Interviewer: A lysine sits in a loop at the binding site of our target, the self-protective colicin-like immunity protein from Bacteroidota. The binder is an antibody Fv.

Target: MNKTIEQLKGLLAEFFKYYKYKDAVNKIKDLKTSGKLSDEVWDKIKNLINDRDLPKGQALNLVAFDANLPLDEDTEDEAYKWLDLFISNIESNEIIEY

Starting design: VH: QVQLQESGPGLVKPSQTLSLSCTVSGGPFNSNFILWSWIRQYPGKGLEWIGYINSDGSTEYNPSLKSRITISQHTSENQFSLKLNSVTVADTAVYYCARQESLFNIPDAFHIWGQGTMVTVSS VL: QSVLTQPPSASGSPGQSVTISCTGTSSNVGLFNFVSWYQHHPGKAPKLIISEVSIRPSGVPDRFSGSKSGNTASLTVSGLQAEDEAEYYCSSFASITNMVFGGGTKLTVL

Predicted complex (target, then binder):
């Protein structure tokens, strides 16, 4: 759990600190497609988000501070909607910005 | 086959600027899939990454050296260069140039290395 | 102080197997399948022997293999030969814009 959260934090902070949303998502897709992102870790990240298993307040912290993105509302529900879209964008052929 | 050859002075005095060139032959120089990199090894110690330059001219430098480094490319001569300012004895090392792969704009391994050139910083 | 930790030395007899470790963090070695290994004989250029954790470039004998578990990557040299005596370095990200090498492992063939 805590290891997977640290990996999710690192992934978001590394890409969204330096790149705009679409570019960051495309770079993460490229890592995944090229096999440079661990499939096992990616599956754990997906499960963590899908199951809403983040500690209280952590989803909001991840999006607001590590991904450095303002939300329309500062709620855990809005943070999880963002994370759901992020997962979907990484795995789909299209990118839908939040 | 792609070959890399370092060139430059073997001896540099303290406080001066170390200048090295790397000549690339036998393959493409300007490619979106290639980073041109510098690595060094201090005597009796391990390898240290210095930095790289992309074909678009963008650079990334080792944070510990960043204030003293300039890496440049000279595409018409199939060369790239390293300048390291204000050298001290701690900069005495074998300097390698290398071809690093860039896949999907993500740095990868150092696939091709030059033979290295010894640079001594001494009065 | 390297982000990637290697043992300073390793040894084995001819024909045996030796494993060299490279320990990073959950945010680099654990997260990414980006670990490369280099063989360095004194007086020669370093040579890439493993990329992307486990990929052997063309011309590298299959007695060299790479793997990782958790935050630790491993290089295994099987069927050890005298020519395998060298320094071995792992490399990965410290961050996506900052490459690092491990401290190196001197492999001795007894």
């Amino acid at each position: 759990m805590n290891k997977t959260i640290e990996q999710l934090k690192g992934l978001l902070a590394e890409f969204f600190k330096y790149y705009k949303y679409k570019d960051a998502v495309n770079k993460i897709k490229d890592l995944k497609t090229s096999g440079k992102l661990s499939d096992e870790v990616w599956d754990k990240i997906k499960n963590l988000i899908n199951d809403r298993d983040l500690p209280k307040g952590q989803a909001l912290n991840l999006v607001a501070f590590d991904a450095n993105l303002p939300l329309d509302e500062d709620t855990e529900d809005e943070a999880y909607k963002w994370l759901d879209l992020f997962i979907s964008n990484i795995e789909s052929n299209e990118i839908i910005e939040y | 086959q792609v070959q890399l050859q370092e060139s430059g002075p073997g001896l540099v005095k303290p406080s001066q600027t170390l200048s090295l060139s790397c000549t690339v032959s036998g393959g493409p120089f300007n490619s979106n899939f290639i980073l041109w990199s510098w690595i060094r090894q201090y005597p009796g110690k391990g390898l240290e990454w210095i930095g790289y330059i992309n074909s678009d001219g963008s650079t990334e430098y080792n944070p510990s050296l960043k204030s003293r480094i300039t890496i440049s490319q000279h595409t018409s001569e199939n060369q790239f260069s390293l300048k390291l300012n204000s050298v001290t004895v701690a900069d005495t090392a074998v300097y390698y140039c290398a071809r690093q792969e860039s896949l999907f704009n993500i740095p990868d391994a150092f696939h091709i290395w030059g033979q290295g050139t010894m640079v001594t910083v001494s009065s | 102080q390297s982000v990637l930790t290697q043992p300073p030395s390793a040894s084995g007899s001819p024909g045996q197997s030796v494993t060299i470790s490279c320990t990073g963090t959950s945010s680099n070695v654990g997260l990414f399948n980006f670990v490369s290994w280099y063989q360095h004989h004194p007086g020669k250029a370093p040579k890439l022997i493993i990329s992307e954790v486990s990929i052997r470039p063309s011309g590298v004998p299959d007695r060299f293999s790479g793997s990782k578990s958790g935050n630790t990557a491993s290089l295994t040299v099987s069927g050890l030969q005298a020519e395998d005596e060298a320094e071995y370095y792992c490399s990965s990200f410290a961050s996506i814009t900052n490459m690092v090498f491990g401290g190196g492992t001197k492999l001795t063939v007894l």

How does the antibody meet that lysine?

Designer: With each chain numbered sequentially, not by an antibody scheme, it is target K36. It forms a salt bridge with light-chain E52 and lies against light-chain N33 and heavy-chain L103. Nearby, light-chain L31 and F32 and heavy-chain I106 cover target leucines L11, L31 and L37. All the structures and binding effects here come from computer prediction, not from measurement.

Interviewer: The starting design is our template until a variant outranks it. What does light-chain N33→K do?

Designer: It ranks worse. The asparagine, in CDR-L1, hydrogen-bonds to the backbone of target G35 and pairs its own backbone with that of K36. The variant has no reliable predicted placement, but a plausible reading is that lysine loses the G35 bond and brings positive charge beside K36.

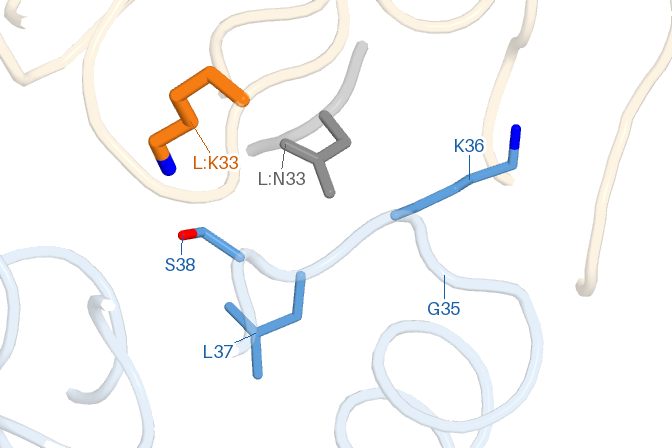
Light-chain N33→K is overlaid on the template's pose near target G35, K36, L37 and S38, with the old side chain gray, the new orange and target residues blue. In every panel, a dashed line is a polar contact in that particular model; the description keeps to bonds found in a majority of the models.

Interviewer: What about light-chain L31→I + F34→N?

Designer: That pair is predicted to be harmful. Light-chain L31 rests on target L11 and L37 and shares a backbone hydrogen bond with S38, while light-chain F34 only grazes target K36. The new arrangement is uncertain, and neither replacement can be blamed separately.

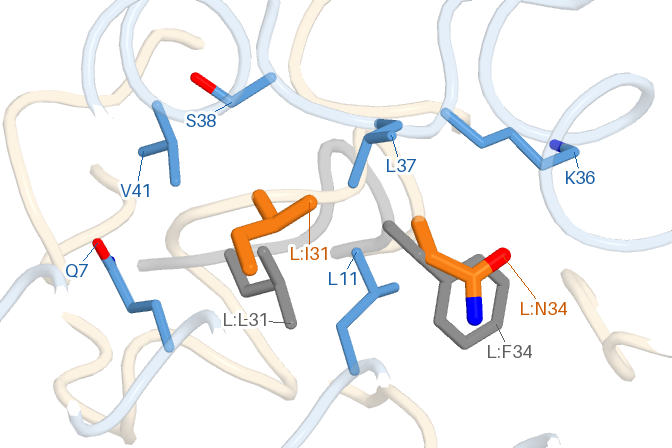
Light-chain L31→I + F34→N is overlaid on the template's pose near target L11, K36, L37 and S38.

Interviewer: And light-chain S26→L + E52→Y?

Designer: It ranks worse than the template. The serine sits against target K3 and Q7, with a backbone hydrogen bond to Q7, and the glutamate pairs with target K36. Tyrosine cannot keep that salt bridge and leucine adds bulk, so either could be responsible; no dependable structure settles it.

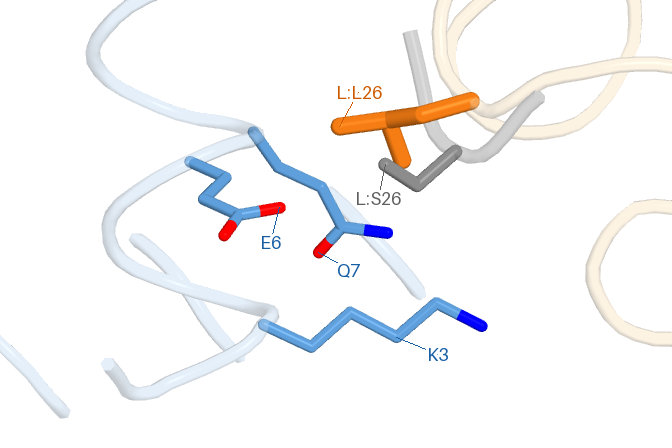
Light-chain S26→L appears beside target K3, E6 and Q7.

Interviewer: How does heavy-chain I106→H fare?

Designer: The replacement is predicted to be harmful. This CDR-H3 isoleucine leans on target L31. Where histidine would settle is unclear, though its polar ring probably suits that greasy neighbour less well.

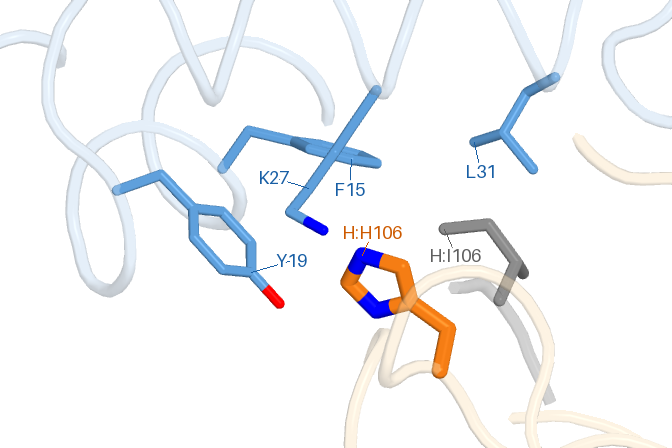
Heavy-chain I106→H is shown with target F15, Y19, K27 and L31.

Interviewer: What happens with light-chain S26→G?

Designer: It is predicted to be harmless, ranking about level, so the template stays. Glycine gives up the serine's packing against target K3 and Q7 but keeps the backbone hydrogen bond to Q7. That suggests the backbone does most of the work here.

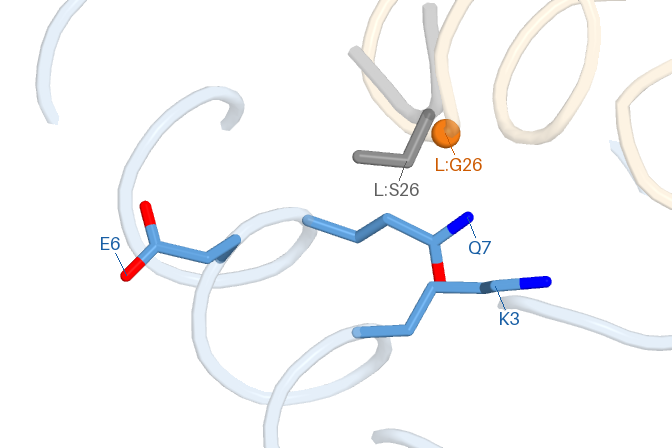
Light-chain S26→G is drawn beside target K3, E6 and Q7.

Interviewer: And light-chain N33→Q?

Designer: This variant ranks worse, and its placement is unresolved. Glutamine keeps the amide and adds no charge, so repulsion cannot explain both replacements at this position. Both are longer than asparagine, whose reach may be what suits the backbone of target G35.

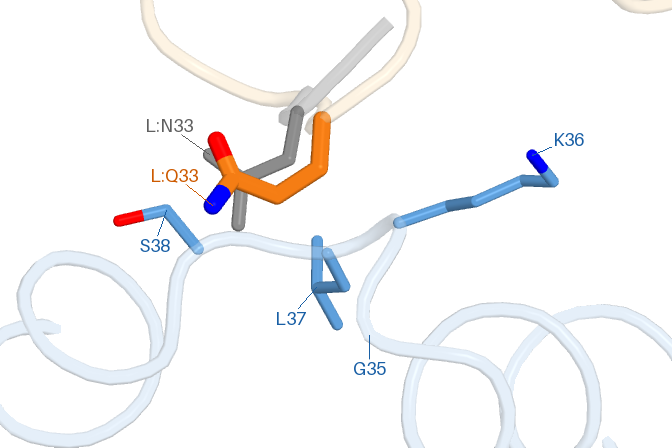
Light-chain N33→Q is laid onto the template's pose at target G35, K36, L37 and S38.

Interviewer: What comes of heavy-chain N105→P?

Designer: Proline is predicted to be harmful there. The asparagine only brushes target K27, and the variant gives no trustworthy structure, so contacts don't explain the result. Proline may restrict the shape of CDR-H3.

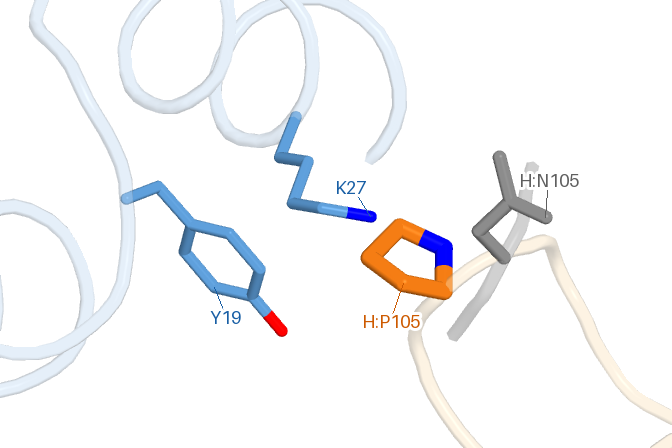
Heavy-chain N105→P is overlaid on the template's pose near target Y19 and K27.

Interviewer: Take heavy-chain N105→S + light-chain L31→D.

Designer: Together they rank worse, with no clear docking arrangement. Aspartate would put a charge where leucine meets target L11 and L37, which is usually costly. The serine could also contribute, despite the asparagine's marginal contact with target K27.

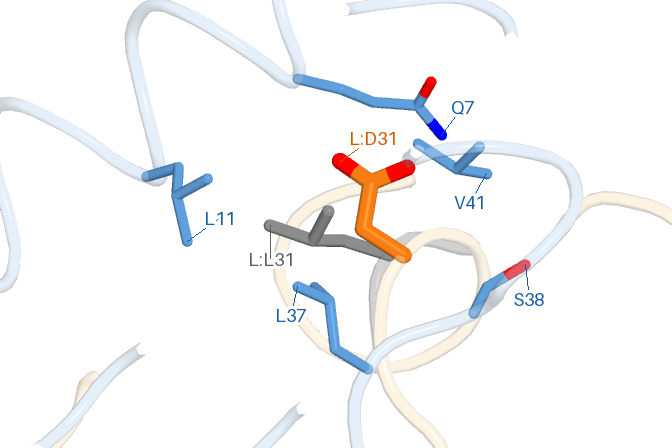
Light-chain L31→D is laid onto the template's pose among target L11, L37, S38 and V41.

Interviewer: What does light-chain S26→R do?

Designer: It is predicted to be harmful. Its new contacts can't be read reliably, but a long, positive side chain may crowd target Q7 or repel K3, both of which serine touches. Since glycine is tolerated, the position seems to prefer something small.

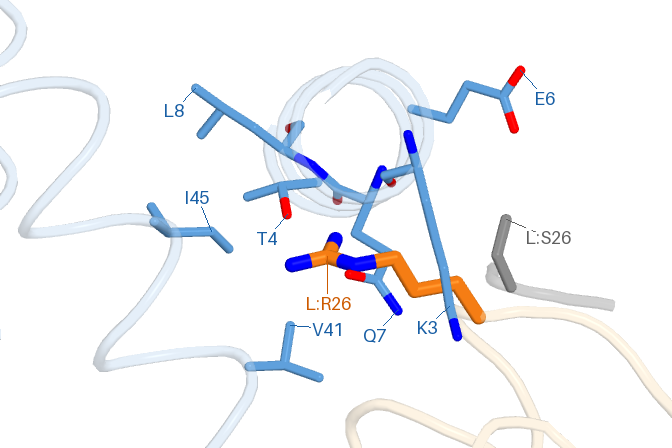
Light-chain S26→R is overlaid on the template's pose near target K3, E6 and Q7.

Interviewer: And next door, light-chain S27→T?

Designer: That ranks better and becomes the template. Serine just skims target E6, while threonine skims both E6 and G10. The added methyl group may fill a little space against the helix or steady CDR-L1, though such light contacts explain little.

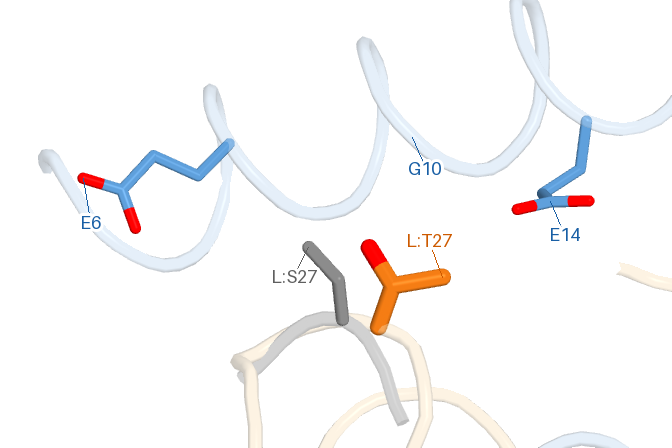
Light-chain S27→T appears with target E6, G10 and E14.

Interviewer: How about light-chain G30→A + L31→T?

Designer: Against the new template, it ranks worse. The glycine lies at the fringe of target Q7, S38 and V41, and the leucine now nestles among Q7, L11, L37 and V41. The variant's geometry is uncertain. Alanine may strain the loop, or threonine may cover the hydrophobic patch poorly.

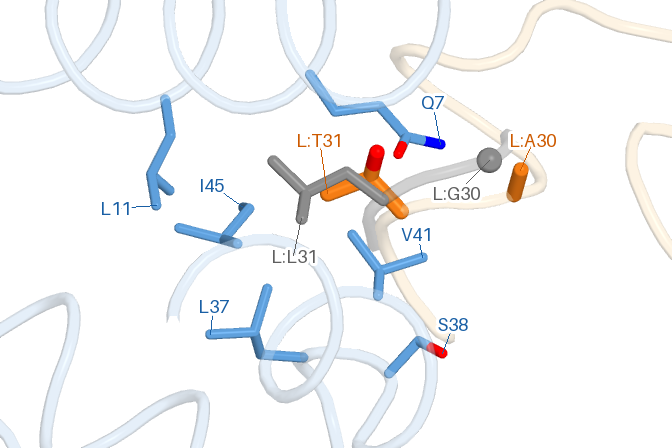
Light-chain G30→A + L31→T is shown with target Q7, L11, L37, S38 and V41.

Interviewer: What about light-chain T97→I, in CDR-L3?

Designer: It is predicted to be helpful and joins light-chain T27 in the template. Threonine has no consistent target contact, whereas isoleucine rests against target Y18. Neighbouring light-chain I96 also gains contact with target Y19. The likely benefit is more nonpolar surface against those aromatic rings.

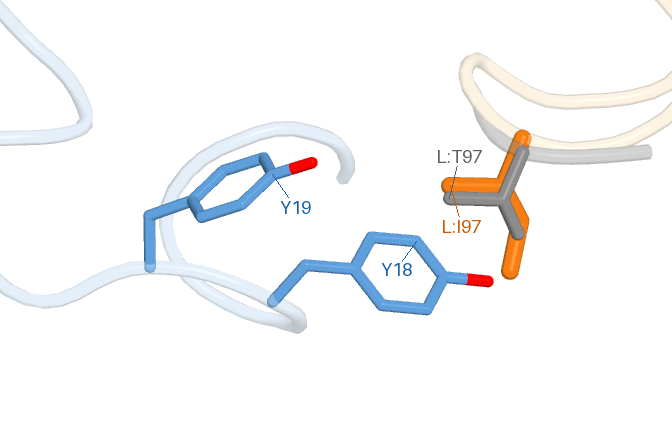
Light-chain T97→I is drawn beside target Y18 and Y19.

Interviewer: And light-chain T27→S?

Designer: The reversal ranks worse, so threonine stays. Serine gains a hydrogen bond to the backbone of target E6 in place of threonine's faint contacts with E6, Q7 and G10. An extra hydrogen bond does not guarantee improvement: the comparison favors threonine in both directions.

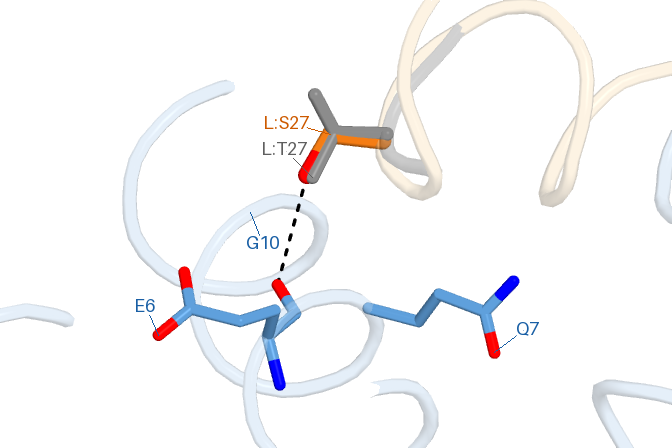
Light-chain T27→S appears beside target E6, Q7 and G10.

Interviewer: What does light-chain L31→I do alone?

Designer: It ranks far worse. Isoleucine keeps contact with target L11, L37 and V41 and the backbone bond to S38, but loses Q7. Elsewhere, light-chain S26 loses its backbone bond to target Q7 and light-chain I96 leaves target Y19, although light-chain S95 gains packing and a hydrogen bond with target Y18. Branching closer to the backbone appears to shift the wider interface.

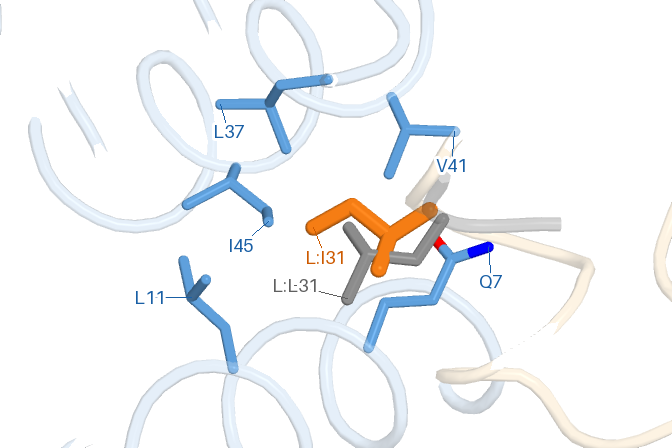
Light-chain L31→I is shown among target Q7, L11, L37 and V41.

Interviewer: Consider light-chain S26→R + S95→N.

Designer: This pair is predicted to be very harmful, and no credible placement emerges. In the template, light-chain S26 touches and hydrogen-bonds to target Q7, while light-chain S95 hardly reaches target E14 and Y18. Arginine is suspect from its earlier result, but the asparagine's share is unknown.

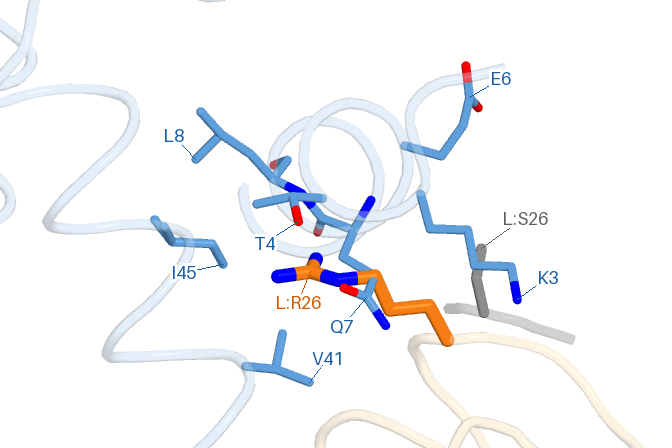
Light-chain S26→R is laid onto the template's pose beside target K3, E6 and Q7.

Interviewer: And light-chain L31→W?

Designer: Tryptophan ranks far worse, leaving the complex poorly defined. Its ring is probably too large for leucine's space among target Q7, L11, L37 and V41. Taken with isoleucine, it suggests this spot demands a particular shape as well as hydrophobicity.

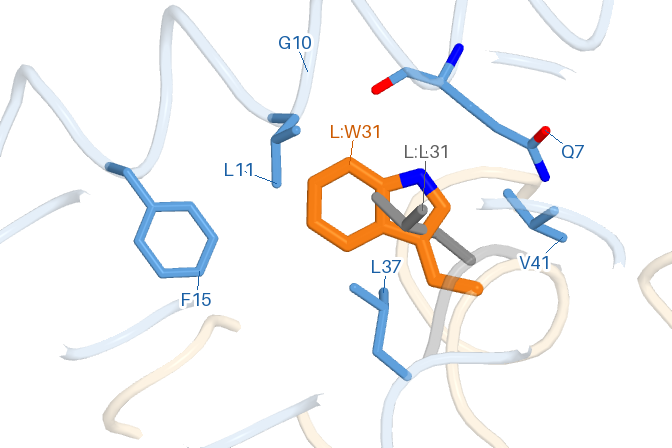
Light-chain L31→W is drawn with target Q7, L11, F15, L37 and V41.

Interviewer: What about heavy-chain L103→F + F104→S?

Designer: That variant ranks far better and becomes the template. Where leucine meets only target K36, phenylalanine spreads across target D30, L31, S34 and K36. At heavy-chain position 104, serine keeps the backbone hydrogen bond to target K27 and hydrogen-bonds to D30, which the old ring merely lay against. A broader surface at one position and a polar partner for the acid at the other both make sense, but neither replacement can take the credit alone.

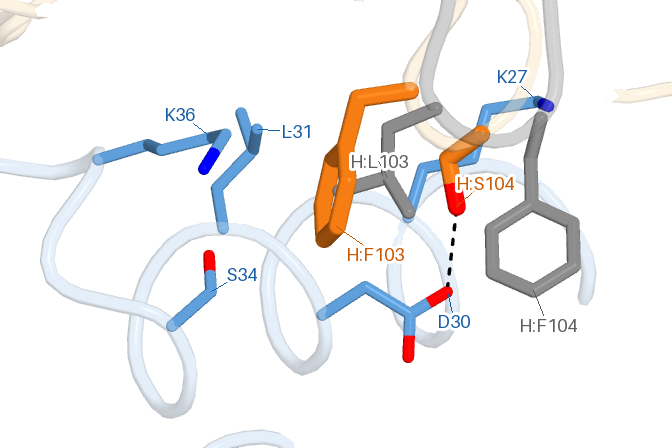
Heavy-chain L103→F + F104→S appears with target K27, D30, L31, S34 and K36.

Interviewer: Which design comes out best overall?

Designer: The one carrying heavy-chain L103→F + F104→S and light-chain S27→T + T97→I. It ranks far better than the start and has a confidently predicted interface, though whether it really binds is unknown.

Final design: VH: QVQLQESGPGLVKPSQTLSLSCTVSGGPFNSNFILWSWIRQYPGKGLEWIGYINSDGSTEYNPSLKSRITISQHTSENQFSLKLNSVTVADTAVYYCARQESFSNIPDAFHIWGQGTMVTVSS VL: QSVLTQPPSASGSPGQSVTISCTGTSTNVGLFNFVSWYQHHPGKAPKLIISEVSIRPSGVPDRFSGSKSGNTASLTVSGLQAEDEAEYYCSSFASIINMVFGGGTKLTVL

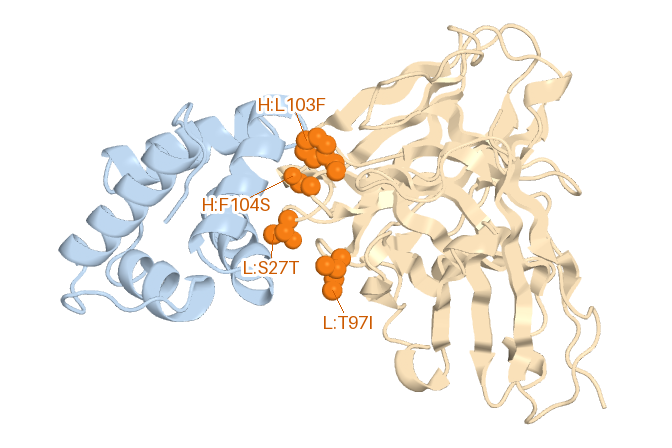
The whole final complex shows the target in pale blue and the binder in pale orange, with side chains that differ from the start as orange spheres.

Interviewer: So what does this target want from a binder?

Designer: The predictions favor a closely fitted hydrophobic centre, with light-chain L31 and F32 and heavy-chain I106 covering target L11, F15, L31, L37 and V41. Beside it, nonpolar light-chain I96 and I97 suit the patch around target Y18 and Y19.

Around target K36, they favor light-chain N33's short amide for the loop backbone, and the best design keeps the acidic light-chain E52 and aromatic F34, though neither is varied alone. Heavy-chain F103 and S104 are favored as a pair, a ring against the lysine and its neighbours and a hydroxyl for target D30. Along the helix bearing target E6 and Q7, the preference is for a small residue at light-chain position 26 and threonine at 27.

They argue against arginine at light-chain 26, longer side chains at light-chain 33, histidine at heavy-chain 106 and proline at heavy-chain 105. They also favor leaving light-chain L31 alone, since even its isomer isoleucine is predicted to be very harmful.